Designing a minibinder against a MYB DNA-binding domain-containing protein

The binder covers one helix of the target and the loops around it, a surface where small, partly hydrophobic side chains lie among lysines and arginines. The target is a MYB DNA-binding domain-containing protein from Onygenales, possibly just one domain of it, and the binder is a helical protein of 81 residues. All structures and changes in binding described here come from computation, not measurement.

Target sequence: MPDPAPRPRGPKLKFTPEEDSLLVELKENKNLTWKQIADFFPGRTSGTLQVRYCTKLKAKATVWTDEAVQRLRNAIQDYENDRWRVIATKVGSGFSPAACREKAAEL

Starting binder sequence: STPEEDIMSMLEINGQVVFEMIQRMRNRRKRRRLRKILRAIRRFARRVRRIAKMEDPAEALEQLGKDMEETAFEIDDVIFN

Folding the sequences together gives this model.
Amino acid sequence: MPDPAPRPRGPKLKFTPEEDSLLVELKENKNLTWKQIADFFPGRTSGTLQVRYCTKLKAKATVWTDEAVQRLRNAIQDYENDRWRVIATKVGSGFSPAACREKAAEL
Amino acid sequence: STPEEDIMSMLEINGQVVFEMIQRMRNRRKRRRLRKILRAIRRFARRVRRIAKMEDPAEALEQLGKDMEETAFEIDDVIFN
Repeated sequence: MPDPAPRPRGPKLKFTPEEDSLLVELKENKNLTWKQIADFFPGRTSGTLQVRYCTKLKAKATVWTDEAVQRLRNAIQDYENDRWRVIATKVGSGFSPAACREKAAEL
Repeated sequence: STPEEDIMSMLEINGQVVFEMIQRMRNRRKRRRLRKILRAIRRFARRVRRIAKMEDPAEALEQLGKDMEETAFEIDDVIFN
């Protein structure tokens, strides 16, 4: 778990980039509740953290153009093509990606 | 979900939290401040409904976010000072 943010100083304190990054990580990667997230931000309530996230940090709705969809398809294909090369490396010498894939299908 | 839908969900949850704080707050001055904050949250909800009907809501959403953050800082002040 990451370290808590330093307590903000003075009234109406702006969020720092470090606080924003921590807030996004805790919400999006760790999927913590707002109450749990507040424990990482001394001096800020869960309500303030929720407002910051929802109004400033949460990604805007995605627009999936035909070109963006094609880029996604290509990225998925590139990842799947590399998957078996990575696996073969972990298995060790003498085992091609194709051989690993074929044997994996039998398991 | 749209930004408007996300904000409405957040305002509903935060409104309930502030309402419960008011019920448990023993300090009369702080309780009075929380009641003003609850009224502001309810006004934000009405603003969101109007913004959701706009053709170009972006500037109005940005200003709403600034006003909501200021109100959230007031909640922090009541709780921590």

The binder meets the target through its first and third helices. Each design is made from the best design so far and compared with it, and replacements carry forward only when they improve on it.

Problem 1. What does Ala72Leu, in the binder's third helix, do to the starting design?

Solution. It is predicted to weaken binding. Ala72 rests against target Thr48 and Val51, with a backbone hydrogen bond to Thr48. The leucine design cannot be placed reliably on the target, so a poor fit of its branched side chain is only a guess.

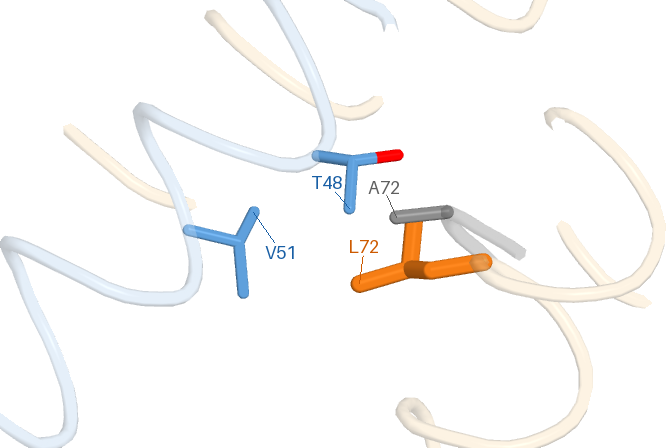
Ala72Leu beside target Thr48 and Val51, with the old side chain gray, the new one orange and target residues blue. Here and below, any dashes link polar atoms that lie close in one sampled model; some don't hold up in repeat predictions, and the text doesn't count them.

Problem 2. How does Phe80Met, at the end of the third helix, fare?

Solution. It scores far below the start. Phe80 lies against the target loop of Gly43, Arg44 and Thr45, and with methionine the binding geometry is uncertain. A flexible chain may be a poor substitute for a broad, rigid ring here.

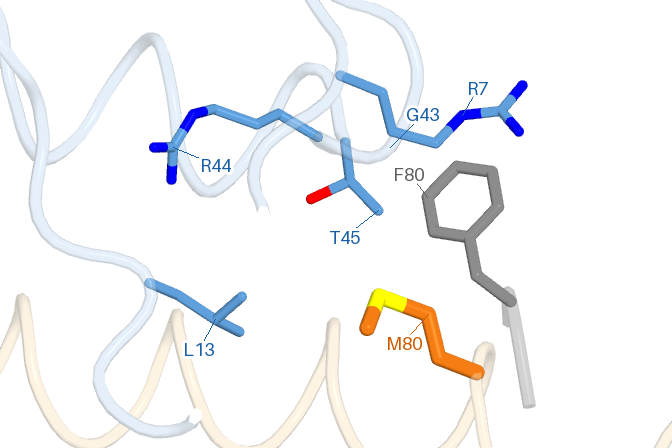
Phe80Met with target Arg7, Leu13, Gly43, Arg44 and Thr45.

Problem 3. What about the neighbouring replacement, Ile79Lys?

Solution. Predicted affinity is much lower. Ile79 touches target Thr45, while the lysine design gives no dependable complex. Exchanging a hydrophobic group for a positive charge probably suits this basic surface badly.

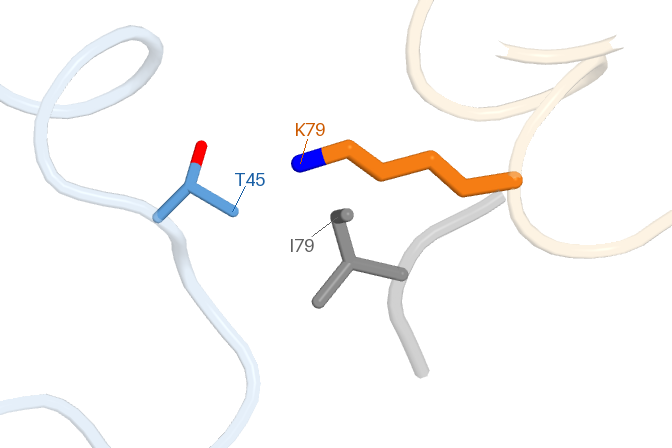
Ile79Lys, overlaid on the earlier pose, near target Thr45.

Problem 4. What follows from Glu69Trp, in the third helix?

Solution. The modelled interaction gets much weaker. Glu69 forms a salt bridge with target Arg52, which tryptophan cannot do. The new contacts are unresolved, so lost charge, added bulk or both could be responsible.

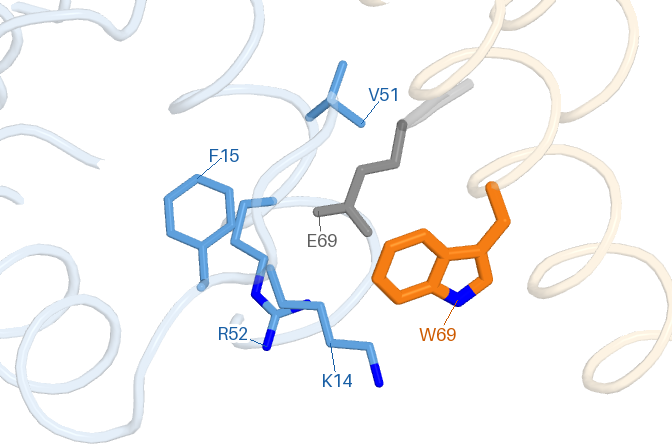
Glu69Trp, overlaid on the earlier pose, with target Lys14, Phe15, Val51 and Arg52.

Problem 5. How does Asp6Glu/Met10Phe, in the first helix, compare with the start?

Solution. The pair is inferior by the score. Asp6 makes a salt bridge with target Lys58, and Met10 nestles against target Gln50, Val51 and Cys54. Both new side chains are larger and might disturb this fit, but their placement is uncertain and neither can be blamed alone.

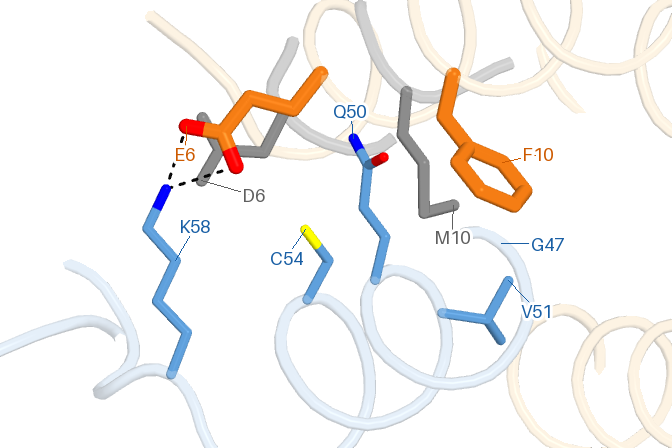
Asp6Glu/Met10Phe with target Gly47, Gln50, Val51, Cys54 and Lys58.

Problem 6. What is the effect of Phe73Glu/Asp76His, in the third helix?

Solution. Binding is predicted to weaken greatly. Phe73 contacts target Lys12, Phe15 and Thr48. Asp76 sits against target Arg44 and hydrogen-bonds to Thr45, its backbone and Thr48. No trustworthy arrangement emerges for the new design, which may lose both aromatic packing and a polar network, in unknown shares.

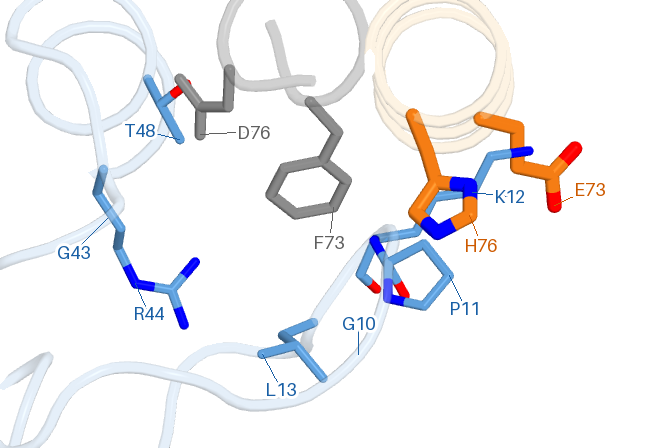
Phe73Glu/Asp76His, overlaid on the earlier pose, with target residues including Lys12, Leu13, Arg44 and Thr48.

Problem 7. What happens with a small polar residue at binder position 69, Glu69Thr?

Solution. This design scores far below the start. Threonine cannot replace the salt bridge to target Arg52, and the binder finds no clear position. Since a small residue also does badly, bulk alone seems an unlikely explanation at this site.

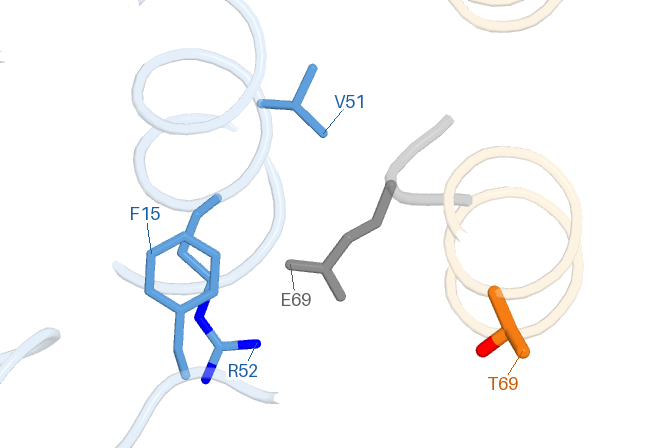
Glu69Thr, overlaid on the earlier pose, with target Phe15, Val51 and Arg52.

Problem 8. And with Glu69Met?

Solution. Predicted affinity is again much lower, and the complex is poorly defined. Methionine has roughly the reach of glutamate without its charge. Three differently shaped neutral residues now suggest that the charge pairing with target Arg52 is what matters.

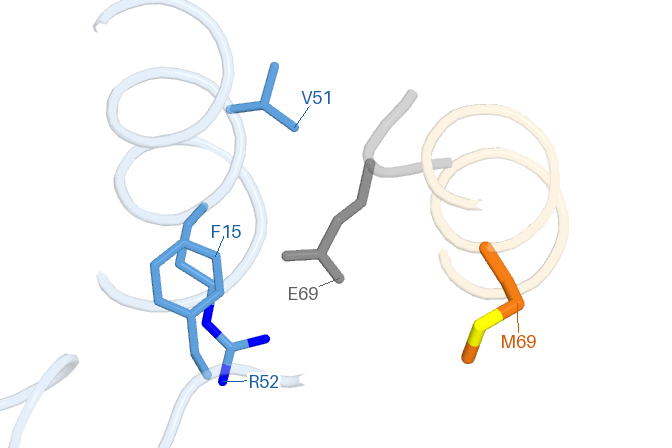
Glu69Met, overlaid on the earlier pose, with target Phe15, Val51 and Arg52.

Problem 9. How does Met10Val, in the first helix, fare?

Solution. It is predicted to strengthen binding greatly and becomes the best design so far. Valine touches the same target residues as methionine: Gln50, Val51 and Cys54. Elsewhere, binder Glu69 gains contact with target Phe15, while binder Asn14 loses its hydrogen bond to target Gln50. A compact side chain may let the helices settle better, though these contacts hardly explain so large a gain.

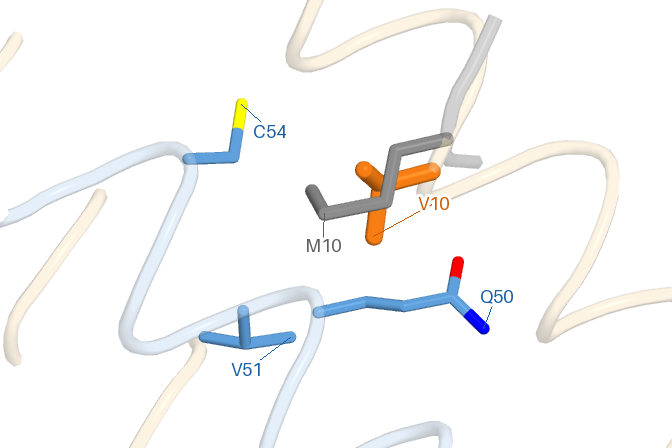
Met10Val with target Gln50, Val51 and Cys54.

Problem 10. With Val10 in place, what does Glu62Lys in the third helix do?

Solution. The modelled interaction becomes far weaker. Glu62 only grazes target Lys56, and the lysine design has no reliable placement. Direct contact explains little, but reversing the charge plausibly turns a longer-range attraction into repulsion.

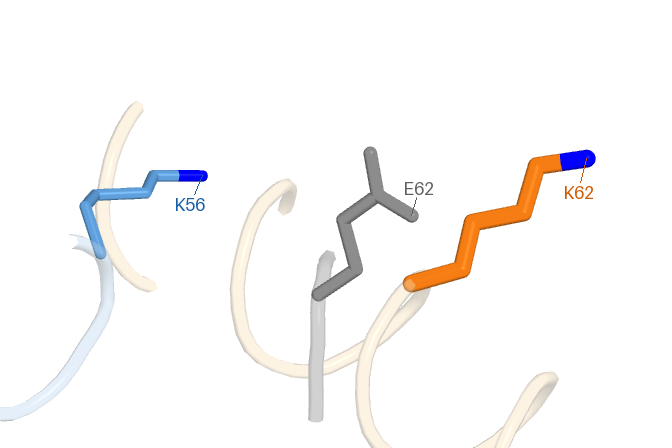
Glu62Lys, overlaid on the earlier pose, near target Lys56.

Problem 11. What comes of Met68Trp, in the same helix?

Solution. It is far inferior by the score. Met68 lies against target Val51 and Thr55. The large indole ring may not fit against that helix, although the new complex is too uncertain to show this.

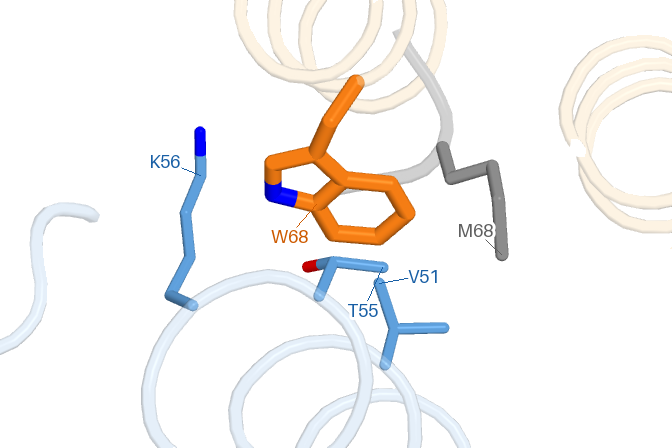
Met68Trp, overlaid on the earlier pose, with target Val51, Thr55 and Lys56.

Problem 12. How does Phe73Ile compare with the best design so far?

Solution. It scores far below it. In the Val10 design, Phe73 contacts target Leu13, Phe15 and Thr48. Isoleucine merely brushes Leu13 and Thr48, and binder Glu69 loses its contact with Phe15. Thinner packing with nothing to compensate is a likely cause.

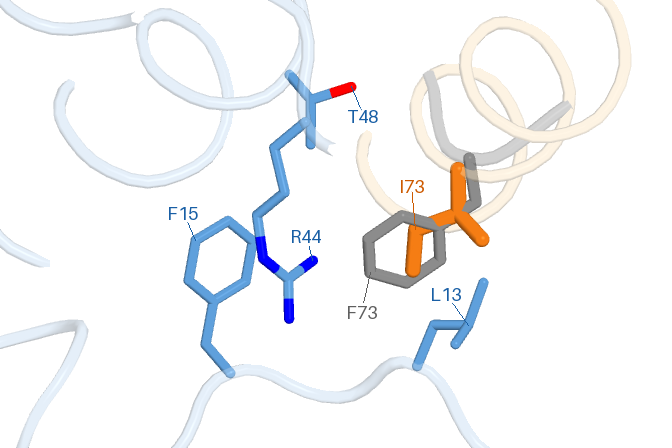
Phe73Ile with target Leu13, Phe15, Arg44 and Thr48.

Problem 13. What does Met68Leu do?

Solution. Predicted affinity is essentially unchanged, so methionine stays. Leucine keeps the contact with target Val51 but not Thr55, and binder Val10 loses touch with Val51. Position 68 appears to tolerate a hydrophobic residue of similar size.

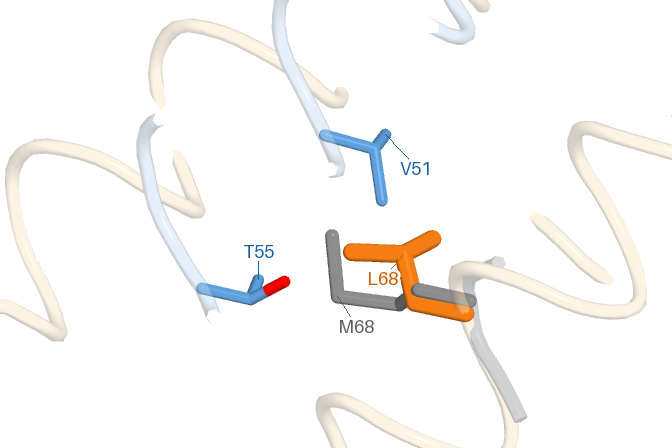
Met68Leu with target Val51 and Thr55.

Problem 14. What is the result of Lys66Asp, in the third helix?

Solution. The modelled interaction gets stronger, and Asp66 is carried forward with Val10. Lys66 has no consistent contact with the target, whereas aspartate forms a salt bridge with target Lys56. The new pairing, perhaps with reduced repulsion, probably accounts for the gain.

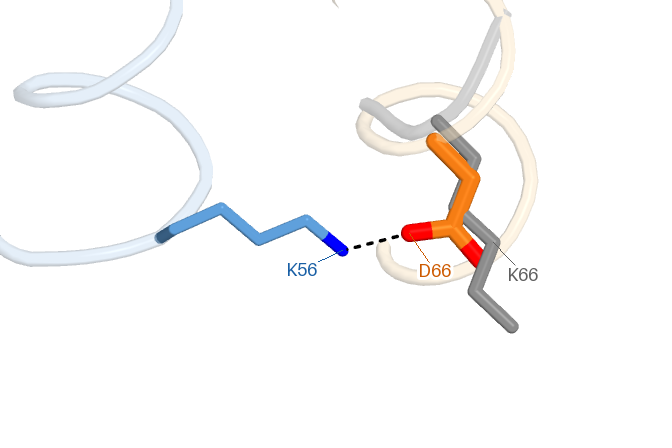
Lys66Asp with target Lys56.

Problem 15. How does Ala72Phe/Phe73Leu fare on this background?

Solution. It scores above the best design so far, and both replacements are kept. Phe72 retains alanine's contacts with target Thr48 and Val51, including the backbone hydrogen bond, and also reaches Gly47. Leu73 touches only Thr48, giving up Leu13 and Phe15. Binder Asn14 regains its hydrogen bond to target Gln50.

Glycine has no side chain, so a flat ring may lie over target Gly47 in a way that Leu72 could not, offsetting the smaller residue at position 73. Leucine also generally suits a helix better than the isoleucine tried there. Neither replacement is tested alone, so the credit belongs to the pair.

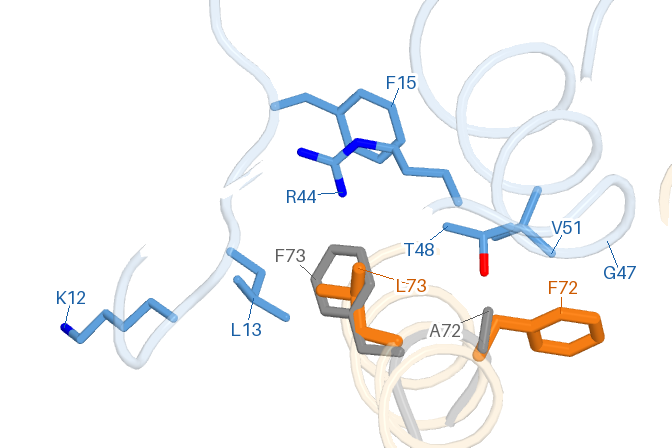
Ala72Phe/Phe73Leu with target residues including Leu13, Phe15, Gly47, Thr48 and Val51.

Problem 16. What does Asn14Tyr, in the first helix, do?

Solution. It is predicted to weaken binding. Tyrosine trades the hydrogen bond to target Gln50 for bonds to Ser46 and the backbone of Gly47, and leans on Gly47. Binder Asp6 gains contact with target Cys54, but binder Val10 loses Cys54 and binder Met68 loses target Thr55. The larger residue may win its local contacts at the expense of packing elsewhere.

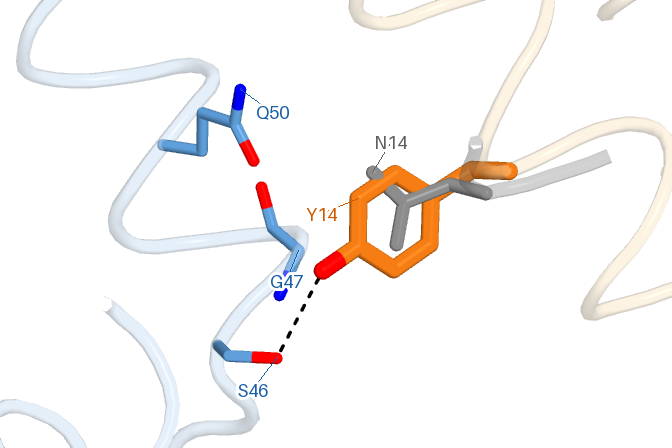
Asn14Tyr with target Ser46, Gly47 and Gln50.

The best design overall is Met10Val/Lys66Asp/Ala72Phe/Phe73Leu. It scores far above the start, and its interface is predicted with confidence.

Final binder sequence: STPEEDIMSVLEINGQVVFEMIQRMRNRRKRRRLRKILRAIRRFARRVRRIAKMEDPAEALEQLGDDMEETFLEIDDVIFN

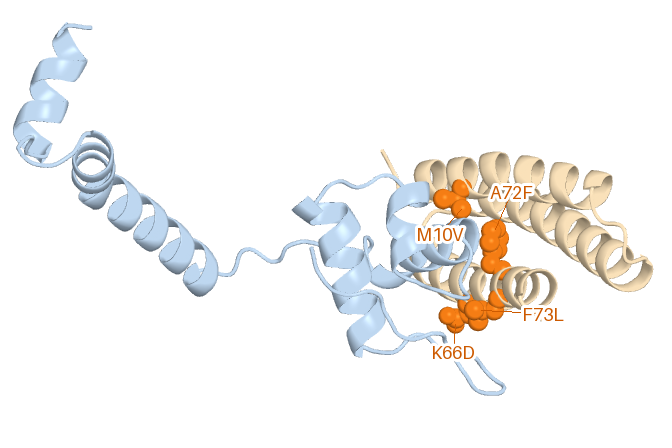
The whole final complex, with the target pale blue, the binder pale orange and side chains that differ from the start as orange spheres.

The predictions favor a binder that meets this target's positive charges with acidic residues: Glu69 for target Arg52, Asp66 for Lys56 with Glu62 nearby, and Asp6 for Lys58. Along the target helix, they favor compact Val10, a medium hydrophobic residue at position 68, Phe72 paired with Leu73, and small, polar Asn14. At the target loop from Gly43 to Thr45, they favor hydrophobic Ile79, aromatic Phe80 and hydrogen-bonding Asp76, although Asp76, like Asp6, is never varied alone.

The predictions argue against neutral residues at binder position 69, lysine at 62 or 79, large rings at 14 or 68, and the single replacements Ala72Leu, Phe73Ile and Phe80Met.